Researcher: The target is a protein containing a GreA/GreB transcription elongation factor C-terminal domain. Its sequence is: MNKTHVIEHLRFALEAQLTTAKVAAKTAHDTATHEENIAENKYDTLGLEAAYLAQGQAQRVNDCYKSIELFEPAFNEKPTDKIAIGSLVCLEDDNAAQKWFYLGPAAGGLTVNVKKHAIAVVTPGAPMGKQLLNKQIDDEITLTIAGKAHEYVVVEIL

The starting design is a 92-residue minibinder: GAEAEVARFQRLANEAEDLAEKLGADEVEFFFNKNDDKKVFFRIPDPSQDDADFAKILRKQGKAIPGSPRSYFFDNLDEFEEFVEKLREAAQ

A model of the two together, with the target as the first chain:
């Protein structure tokens, strides 16, 4: 696994989400502004709905900016023997199947595909992220998902 | 569930990567976020591949991201799967 390529994919993903959020926010703003001109009449509920949508889209743009800002220090972290924010981690299950995670400061649930490997971003506040933080190679992790226990061993930290 | 969505994305993405190589695009970037709008995003960073069959199919099937060159999205995994079907047809 090449960590530089993973970071490049994560950077693209964060930027693409920001760009897409900006387009959606612009579309919602243009709709709300047009309907505000028509909705100078107090009975027009479509203008009010458009204004609520525009507010939600602007918040999403702000969240995307915050995610990018939080990731810059994480991308600059040097590899360590203990899993920390910025670590690229490989877990192995009982069937020797490998799973890849990036311990990120935000954007939990983001999955990028690098050379046929899915890398899922997990945050320290999420169940998997809580288990990963401060672990070392050969440490065991147990995670209960939908009432089923899943067991893993840390096999690589980059 | 959400884990089934990640697994579906992984299978489709692996196949798309293999088909992209056959169709003239050997470096493609794509991602999916299960906790966001569930869109699947693609980029072909190398402009020399714009005339490849993969790029032509992507432009026809994908939705362009304004202001983001060579970048496209699909609204969901079903649309992404339809794109992969078109890739299979072209690679035969």
């Amino acid at each position: 696994m090449n960590k530089t390529h993973v970071i490049e994919h994560l950077r693209f993903a964060l930027e693409a989400q920001l760009t897409t959020a900006k387009v959606a926010a612009k579309t919602a703003h243009d709709t709300a502004t047009h309907e505000e001109n028509i909705a100078e009449n107090k009975y027009d509920t479509l203008g009010l709905e458009a204004a609520y949508l525009a507010q939600g889209q602007a918040q999403r743009v702000n969240d995307c900016y915050k995610s990018i800002e939080l990731f810059e220090p994480a991308f600059n972290e040097k590899p360590t023997d203990k899993i920390a924010i910025g670590s690229l981690v490989c877990l192995e299950d009982d069937n020797a199947a490998q799973k890849w995670f990036y311990l990120g400061p935000a954007a939990g649930g983001l999955t990028v595909n690098v050379k046929k490997h899915a890398i899922a971003v997990v945050t320290p506040g999420a169940p998997m992220g809580k288990q990963l933080l401060n672990k070392q190679i050969d440490d065991e992790i147990t995670l209960t998902i939908a009432g089923k226990a899943h067991e893993y061993v840390v096999v690589e930290i980059l | 569930g959400a884990e089934a969505e990640v697994a579906r994305f992984q299978r489709l993405a692996n196949e798309a990567e293999d088909l992209a190589e056959k169709l003239g695009a050997d470096e493609v970037e794509f991602f999916f976020n299960k906790n966001d709008d569930k869109k699947v995003f693609f980029r072909i960073p190398d402009p020399s591949q714009d005339d490849a069959d993969f790029a032509k199919i992507l432009r026809k099937q994908g939705k362009a991201i304004p202001g983001s060159p060579r970048s496209y999205f699909f609204d969901n995994l079903d649309e992404f799967e339809e794109f992969v079907e078109k890739l299979r047809e072209a690679a035969q």

Where does it sit on the target?

Modeller: It covers a helix face, including target F12, A16 and T20, and the exposed edge of a neighbouring strand. The binder's first strand pairs with that edge through backbone hydrogen bonds to target G109, T111 and N113, while its first helix lies against target N113, K116 and A118. All structures and binding effects here are computed, so they are plausible estimates rather than measurements. Each trial is compared with the parent, the best design up to that point.

Researcher: The first trial is F31V, in the binder's first strand. The phenylalanine touches target F12, A13, A16, Q17, L110 and V112. What happens?

Modeller: Predicted binding is about the same, so the parent stays. Valine keeps only target F12, A13 and V112, but binder F41 picks up target F12 and A16, which may make up for the missing ring.

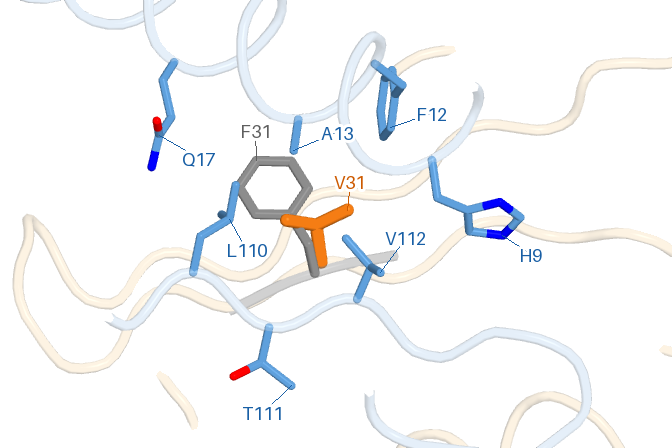
F31V, with the old side chain gray, the new one orange, and target residues including F12, A13 and V112 blue. Only one of the repeated predictions is pictured each time, with dashes for its possible hydrogen bonds; the text counts only contacts that most of the models share.

Researcher: What about F42V, in the second strand? That phenylalanine only grazes target F12.

Modeller: It is expected to help, and becomes the parent. Valine hardly reaches the target either, so the effect is probably indirect, perhaps through how the binder's sheet packs. Binder F41 gains target A16, binder I65 gains target T20, and binder N14 replaces Q10 and E17 in hydrogen bonding to target N113.

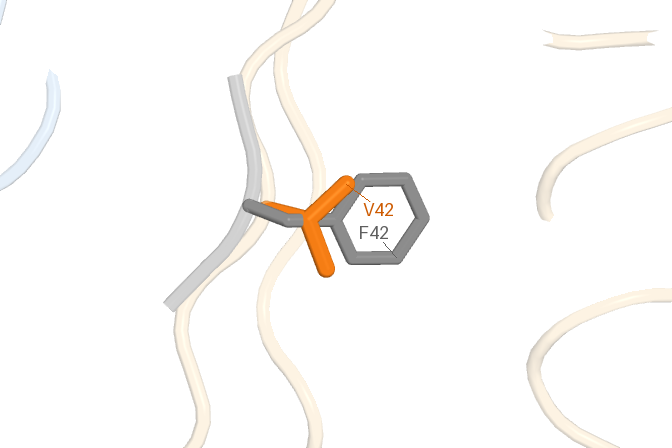
F42V, with no target residue near enough to be drawn.

Researcher: Binder N14, in the first helix, now bonds to target N113 and rests against K116. How does N14Y fare?

Modeller: It makes no real difference to predicted binding and is not kept. Tyrosine stays against target K116 but loses the hydrogen bond. Binder E17 bonds to target N113 instead, suggesting that these helix residues can cover for each other.

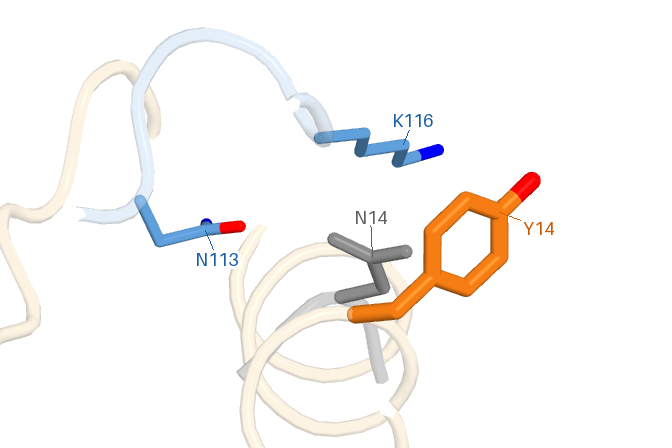
N14Y beside target N113 and K116.

Researcher: E29K reverses a charge in the first strand, where the glutamate lies against target H9 and F12. What follows?

Modeller: This variant is predicted to bind more weakly, so E29 stays. Lysine touches the same residues, while binder I65 loses target T20. A positive charge may be unwelcome beside the target's histidine, though the contacts alone do not establish that.

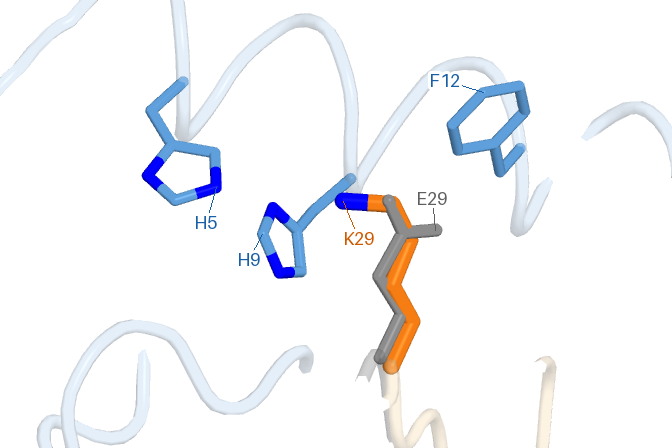
E29K near target H5, H9 and F12.

Researcher: And E17K, in the first helix? The glutamate hydrogen bonds to the backbone of target K116.

Modeller: The complex is predicted to be about as stable, leaving the parent in place. Lysine bonds to the backbone and side chain of target N113, and binder Q10 also bonds to that asparagine. One polar arrangement seems to substitute for another.

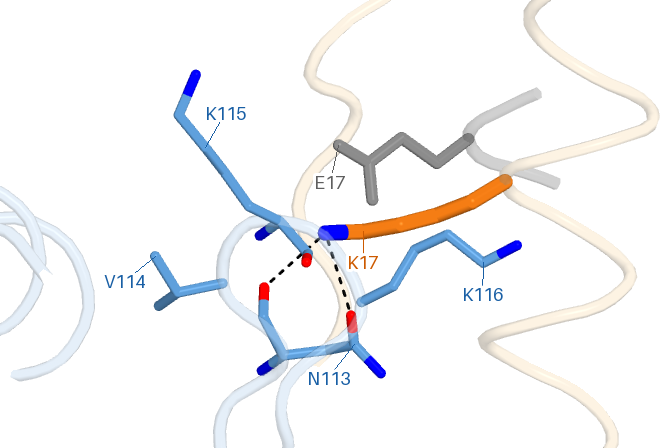
E17K alongside target N113, V114, K115 and K116.

Researcher: Binder N35, in the loop after the first strand, hydrogen bonds to the backbone of target G108. What does N35R do?

Modeller: It is predicted to destabilize the complex and is dropped. Arginine lies against target G108 and G109 without making that bond. The short amide probably reaches the backbone with a geometry that the long side chain cannot match.

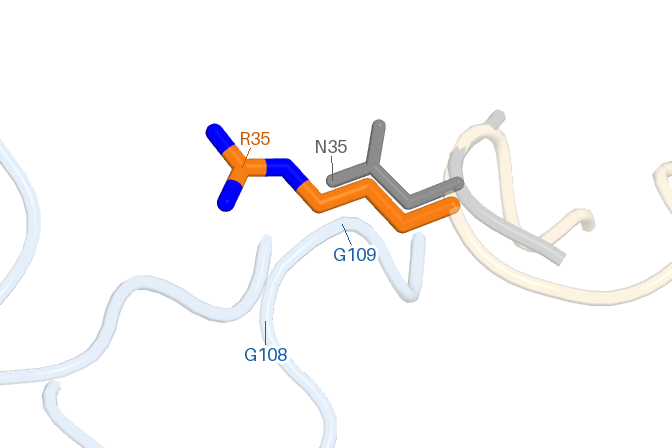
N35R next to target G108 and G109.

Researcher: In the second strand, binder R43 leans on target F12. How does R43M compare?

Modeller: It is expected neither to help nor to hurt, so arginine remains. Methionine also leans on target F12, which suggests that the positive charge adds little here.

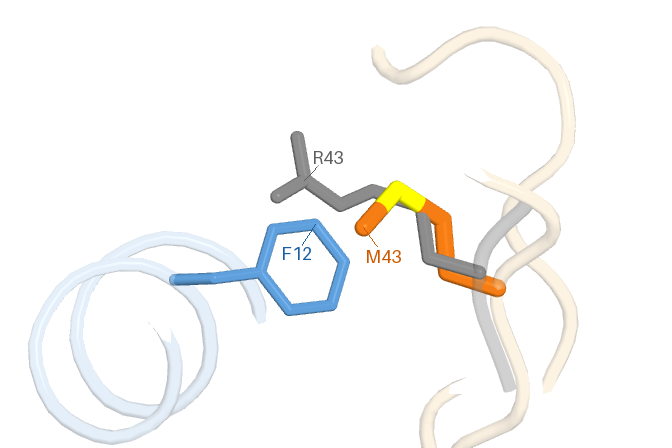
R43M with target F12.

Researcher: Binder S71, in the third strand, also touches target F12. What comes of S71F?

Modeller: That mutation is expected to hurt badly and is discarded. The ring contacts target A16 instead of F12, and target T20 loses binder I65 while gaining binder K39. The added bulk may force the sheet to sit differently on the target helix.

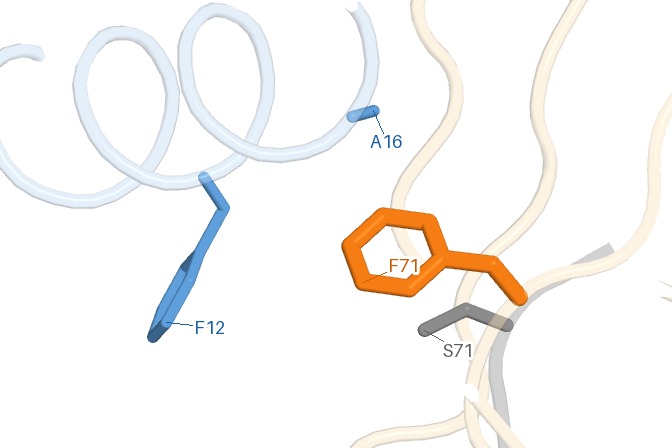
S71F near target F12 and A16.

Researcher: S68M changes a nearby loop residue that only brushes target T19. What is the result?

Modeller: The design is predicted to bind more tightly, and M68 is carried forward. Methionine stretches across target F12, E15, A16 and T19, and binder N33 gains a hydrogen bond to target Q17. A flexible, nonpolar side chain likely covers helix surface that serine cannot reach.

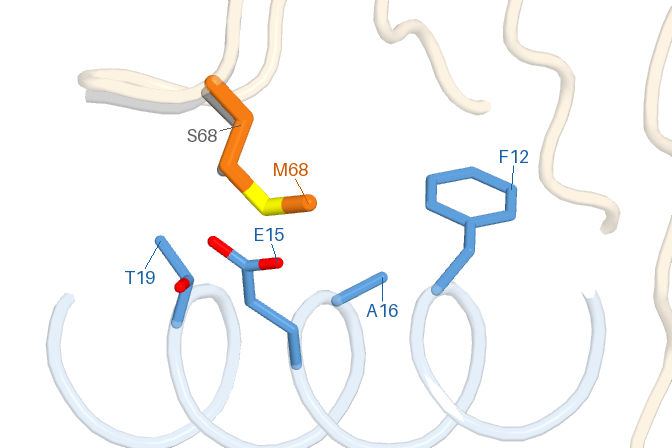
S68M with target F12, E15, A16 and T19.

Researcher: In the first strand, binder F30 pairs its backbone with that of target N113. What about F30L?

Modeller: Leucine is predicted to stabilize the complex and joins the parent. The backbone bond persists and no other contact changes, so the interface does not explain the gain. Leucine might simply fit better within the binder.

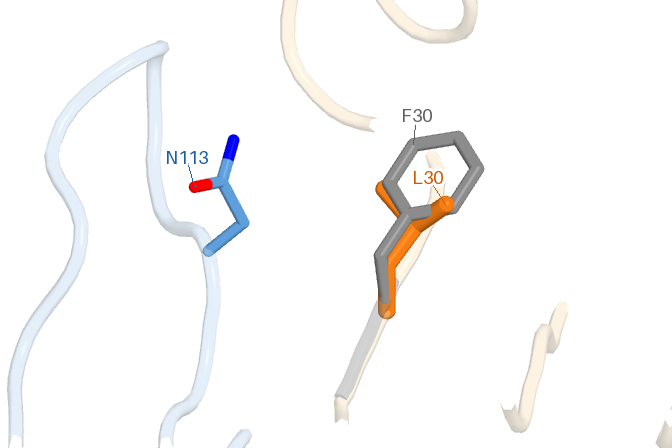
F30L beside target N113.

Researcher: R43G removes the binder side chain that rests on target F12. Does that matter?

Modeller: Predicted affinity holds roughly level, and the parent is retained. Glycine scarcely reaches target F12, and binder F41 loses that contact, but binder S71 gains it. Together with the methionine trial, this suggests that position 43 contributes little.

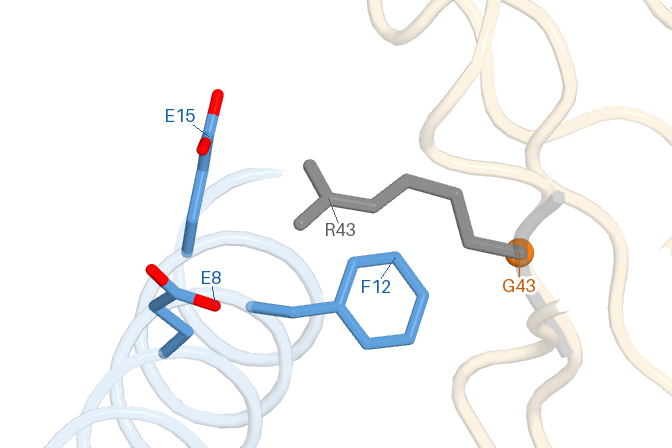
R43G near target E8, F12 and E15.

Researcher: The next trial combines Q10Y and F31A. Binder Q10, in the first helix, touches target A118, while binder F31 still spans the target's helix and strand. How does the pair do?

Modeller: Together they are expected to help, and both are kept. Tyrosine contacts target N113, H117 and A118 and hydrogen bonds to the backbone of K116. Alanine touches only target A13, while binder L30, K39 and F41 gain target N113, T20 and Q17, respectively. The tyrosine may add useful packing, or the alanine may let the sheet settle closer; this trial cannot separate them.

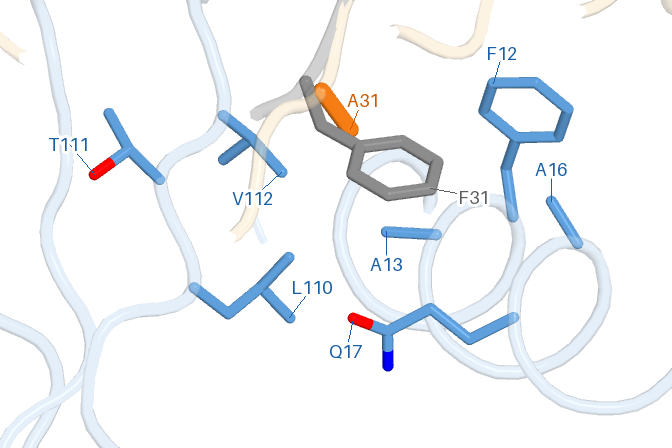
F31A among target residues including F12, A13, A16, L110 and V112.

Researcher: Binder E29 still lies against target H9 and F12. What does E29N change?

Modeller: Very little in predicted binding, so it is not adopted. Asparagine keeps those contacts and adds a hydrogen bond to target H9. The negative charge appears dispensable, and the new bond may only replace one to water.

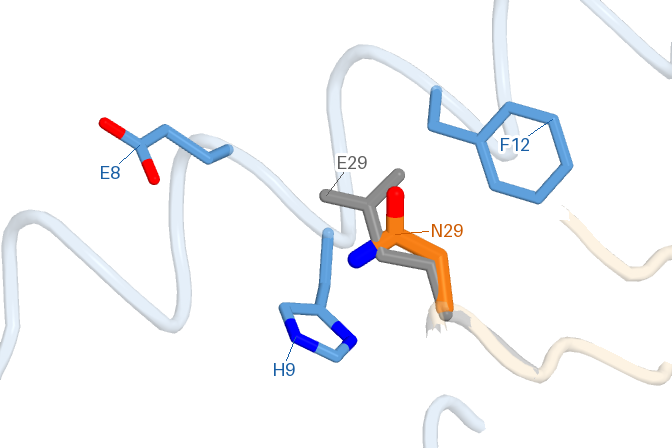
E29N beside target E8, H9 and F12.

Researcher: And E29L, replacing the same glutamate against target H9 and F12?

Modeller: It is predicted to bind about as well as the parent, which stays. Leucine holds the same contacts, while binder E27 comes near the like-charged target E8. Position 29 seems to accept acidic, neutral polar and nonpolar residues, consistent with charge being lysine's problem.

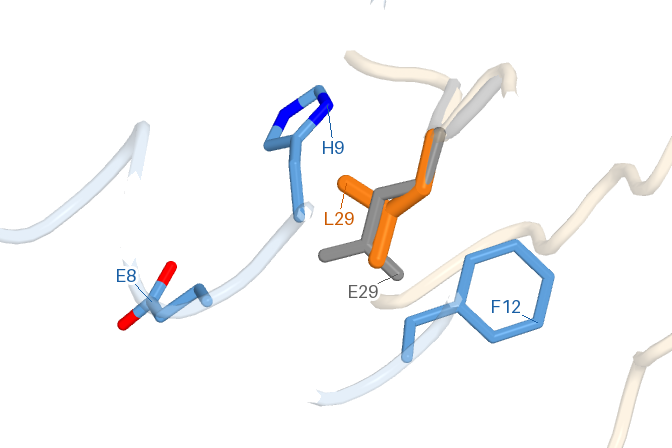
E29L beside target E8, H9 and F12.

Researcher: Binder Y10 touches target N113, H117 and A118 and bonds to the backbone of K116. What happens with Y10E?

Modeller: No appreciable change in binding is expected, and tyrosine remains. Glutamate keeps only target A118, and binder F9 loses target N113. The tyrosine's extra contacts therefore look dispensable. That hints that F31A matters more in the earlier pair, although it is never tested alone.

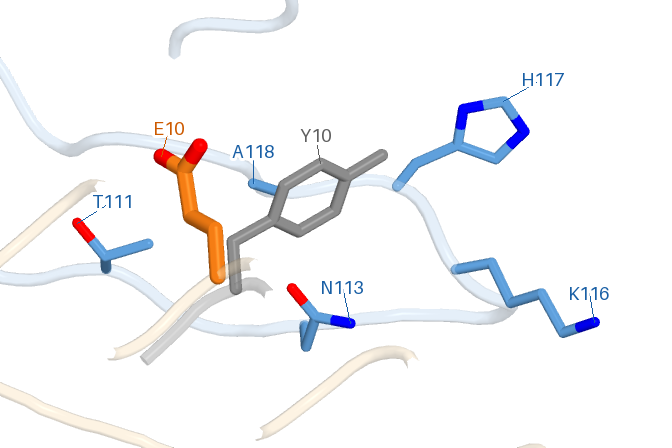
Y10E with target T111, N113, K116, H117 and A118.

Researcher: In the second strand, binder F41 covers target F12, A16, Q17 and T20. How does F41R fare?

Modeller: Arginine is predicted to destabilize the complex and is set aside. It still touches target F12, A16 and Q17 and hydrogen bonds to T20, but binder I65 and F73 both lose that threonine. Burying a charge on this largely nonpolar patch probably costs more than the bond returns.

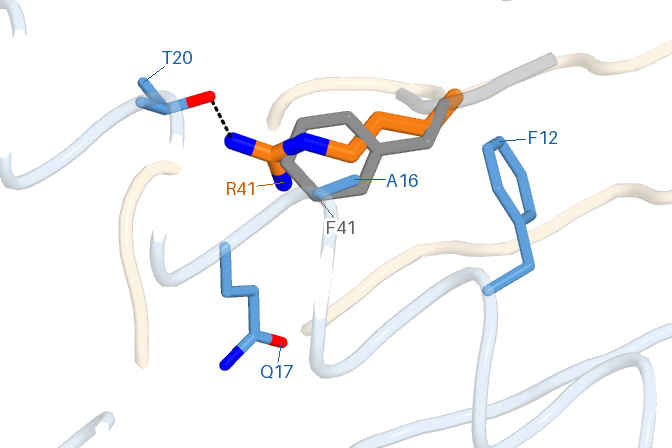
F41R against target F12, A16, Q17 and T20.

Researcher: Next door, binder V42 makes only glancing contact with target F12. What about V42W?

Modeller: The variant is predicted to bind more weakly, so valine stays. Tryptophan hardly touches the target, yet binder F9 and Y10 lose target N113, and Y10 trades its bond to target K116 for contact with T111. A new salt bridge from binder E27 to target K115 apparently does not compensate. Since valine outranks both aromatics, bulk here may displace the binder's first helix.

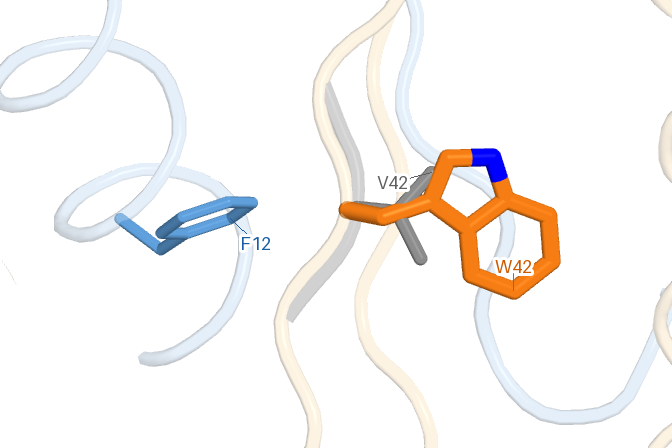
V42W with target F12.

Researcher: Which design comes out best overall?

Modeller: The one carrying Q10Y, F30L, F31A, F42V and S68M, which is predicted to bind far more tightly than the start, with a confidently modelled interface. Its sequence is: GAEAEVARFYRLANEAEDLAEKLGADEVELAFNKNDDKKVFVRIPDPSQDDADFAKILRKQGKAIPGMPRSYFFDNLDEFEEFVEKLREAAQ

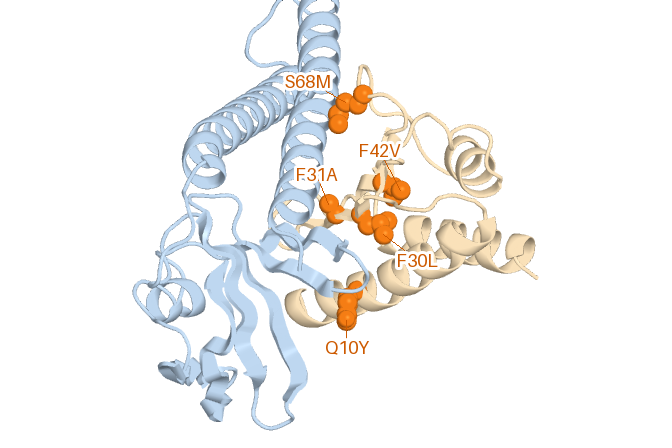
The final complex, with the target pale blue, the binder pale orange and side chains that differ from the start as orange spheres.

Researcher: So what does this target want from a binder?

Modeller: The predictions favor a strand that pairs with the target's exposed edge, through the backbone of binder residues 30, 32 and 34, followed by a short hydrogen-bonding side chain, N35, at target G108. Over the target helix, from F12 to T20, they favor nonpolar cover from an aromatic at binder position 41 and a flexible methionine at 68. They also prefer moderate aliphatic residues to aromatics at binder positions 30 and 42, and accept, or perhaps prefer, alanine at 31.

Binder positions 10, 14, 17 and 43 tolerate the alternatives tried, as does 29 apart from lysine. The changes to avoid, by these predictions, are that lysine, arginine at 35 or 41, a large ring at 42 and, above all, a bulky phenylalanine in place of the small serine at 71.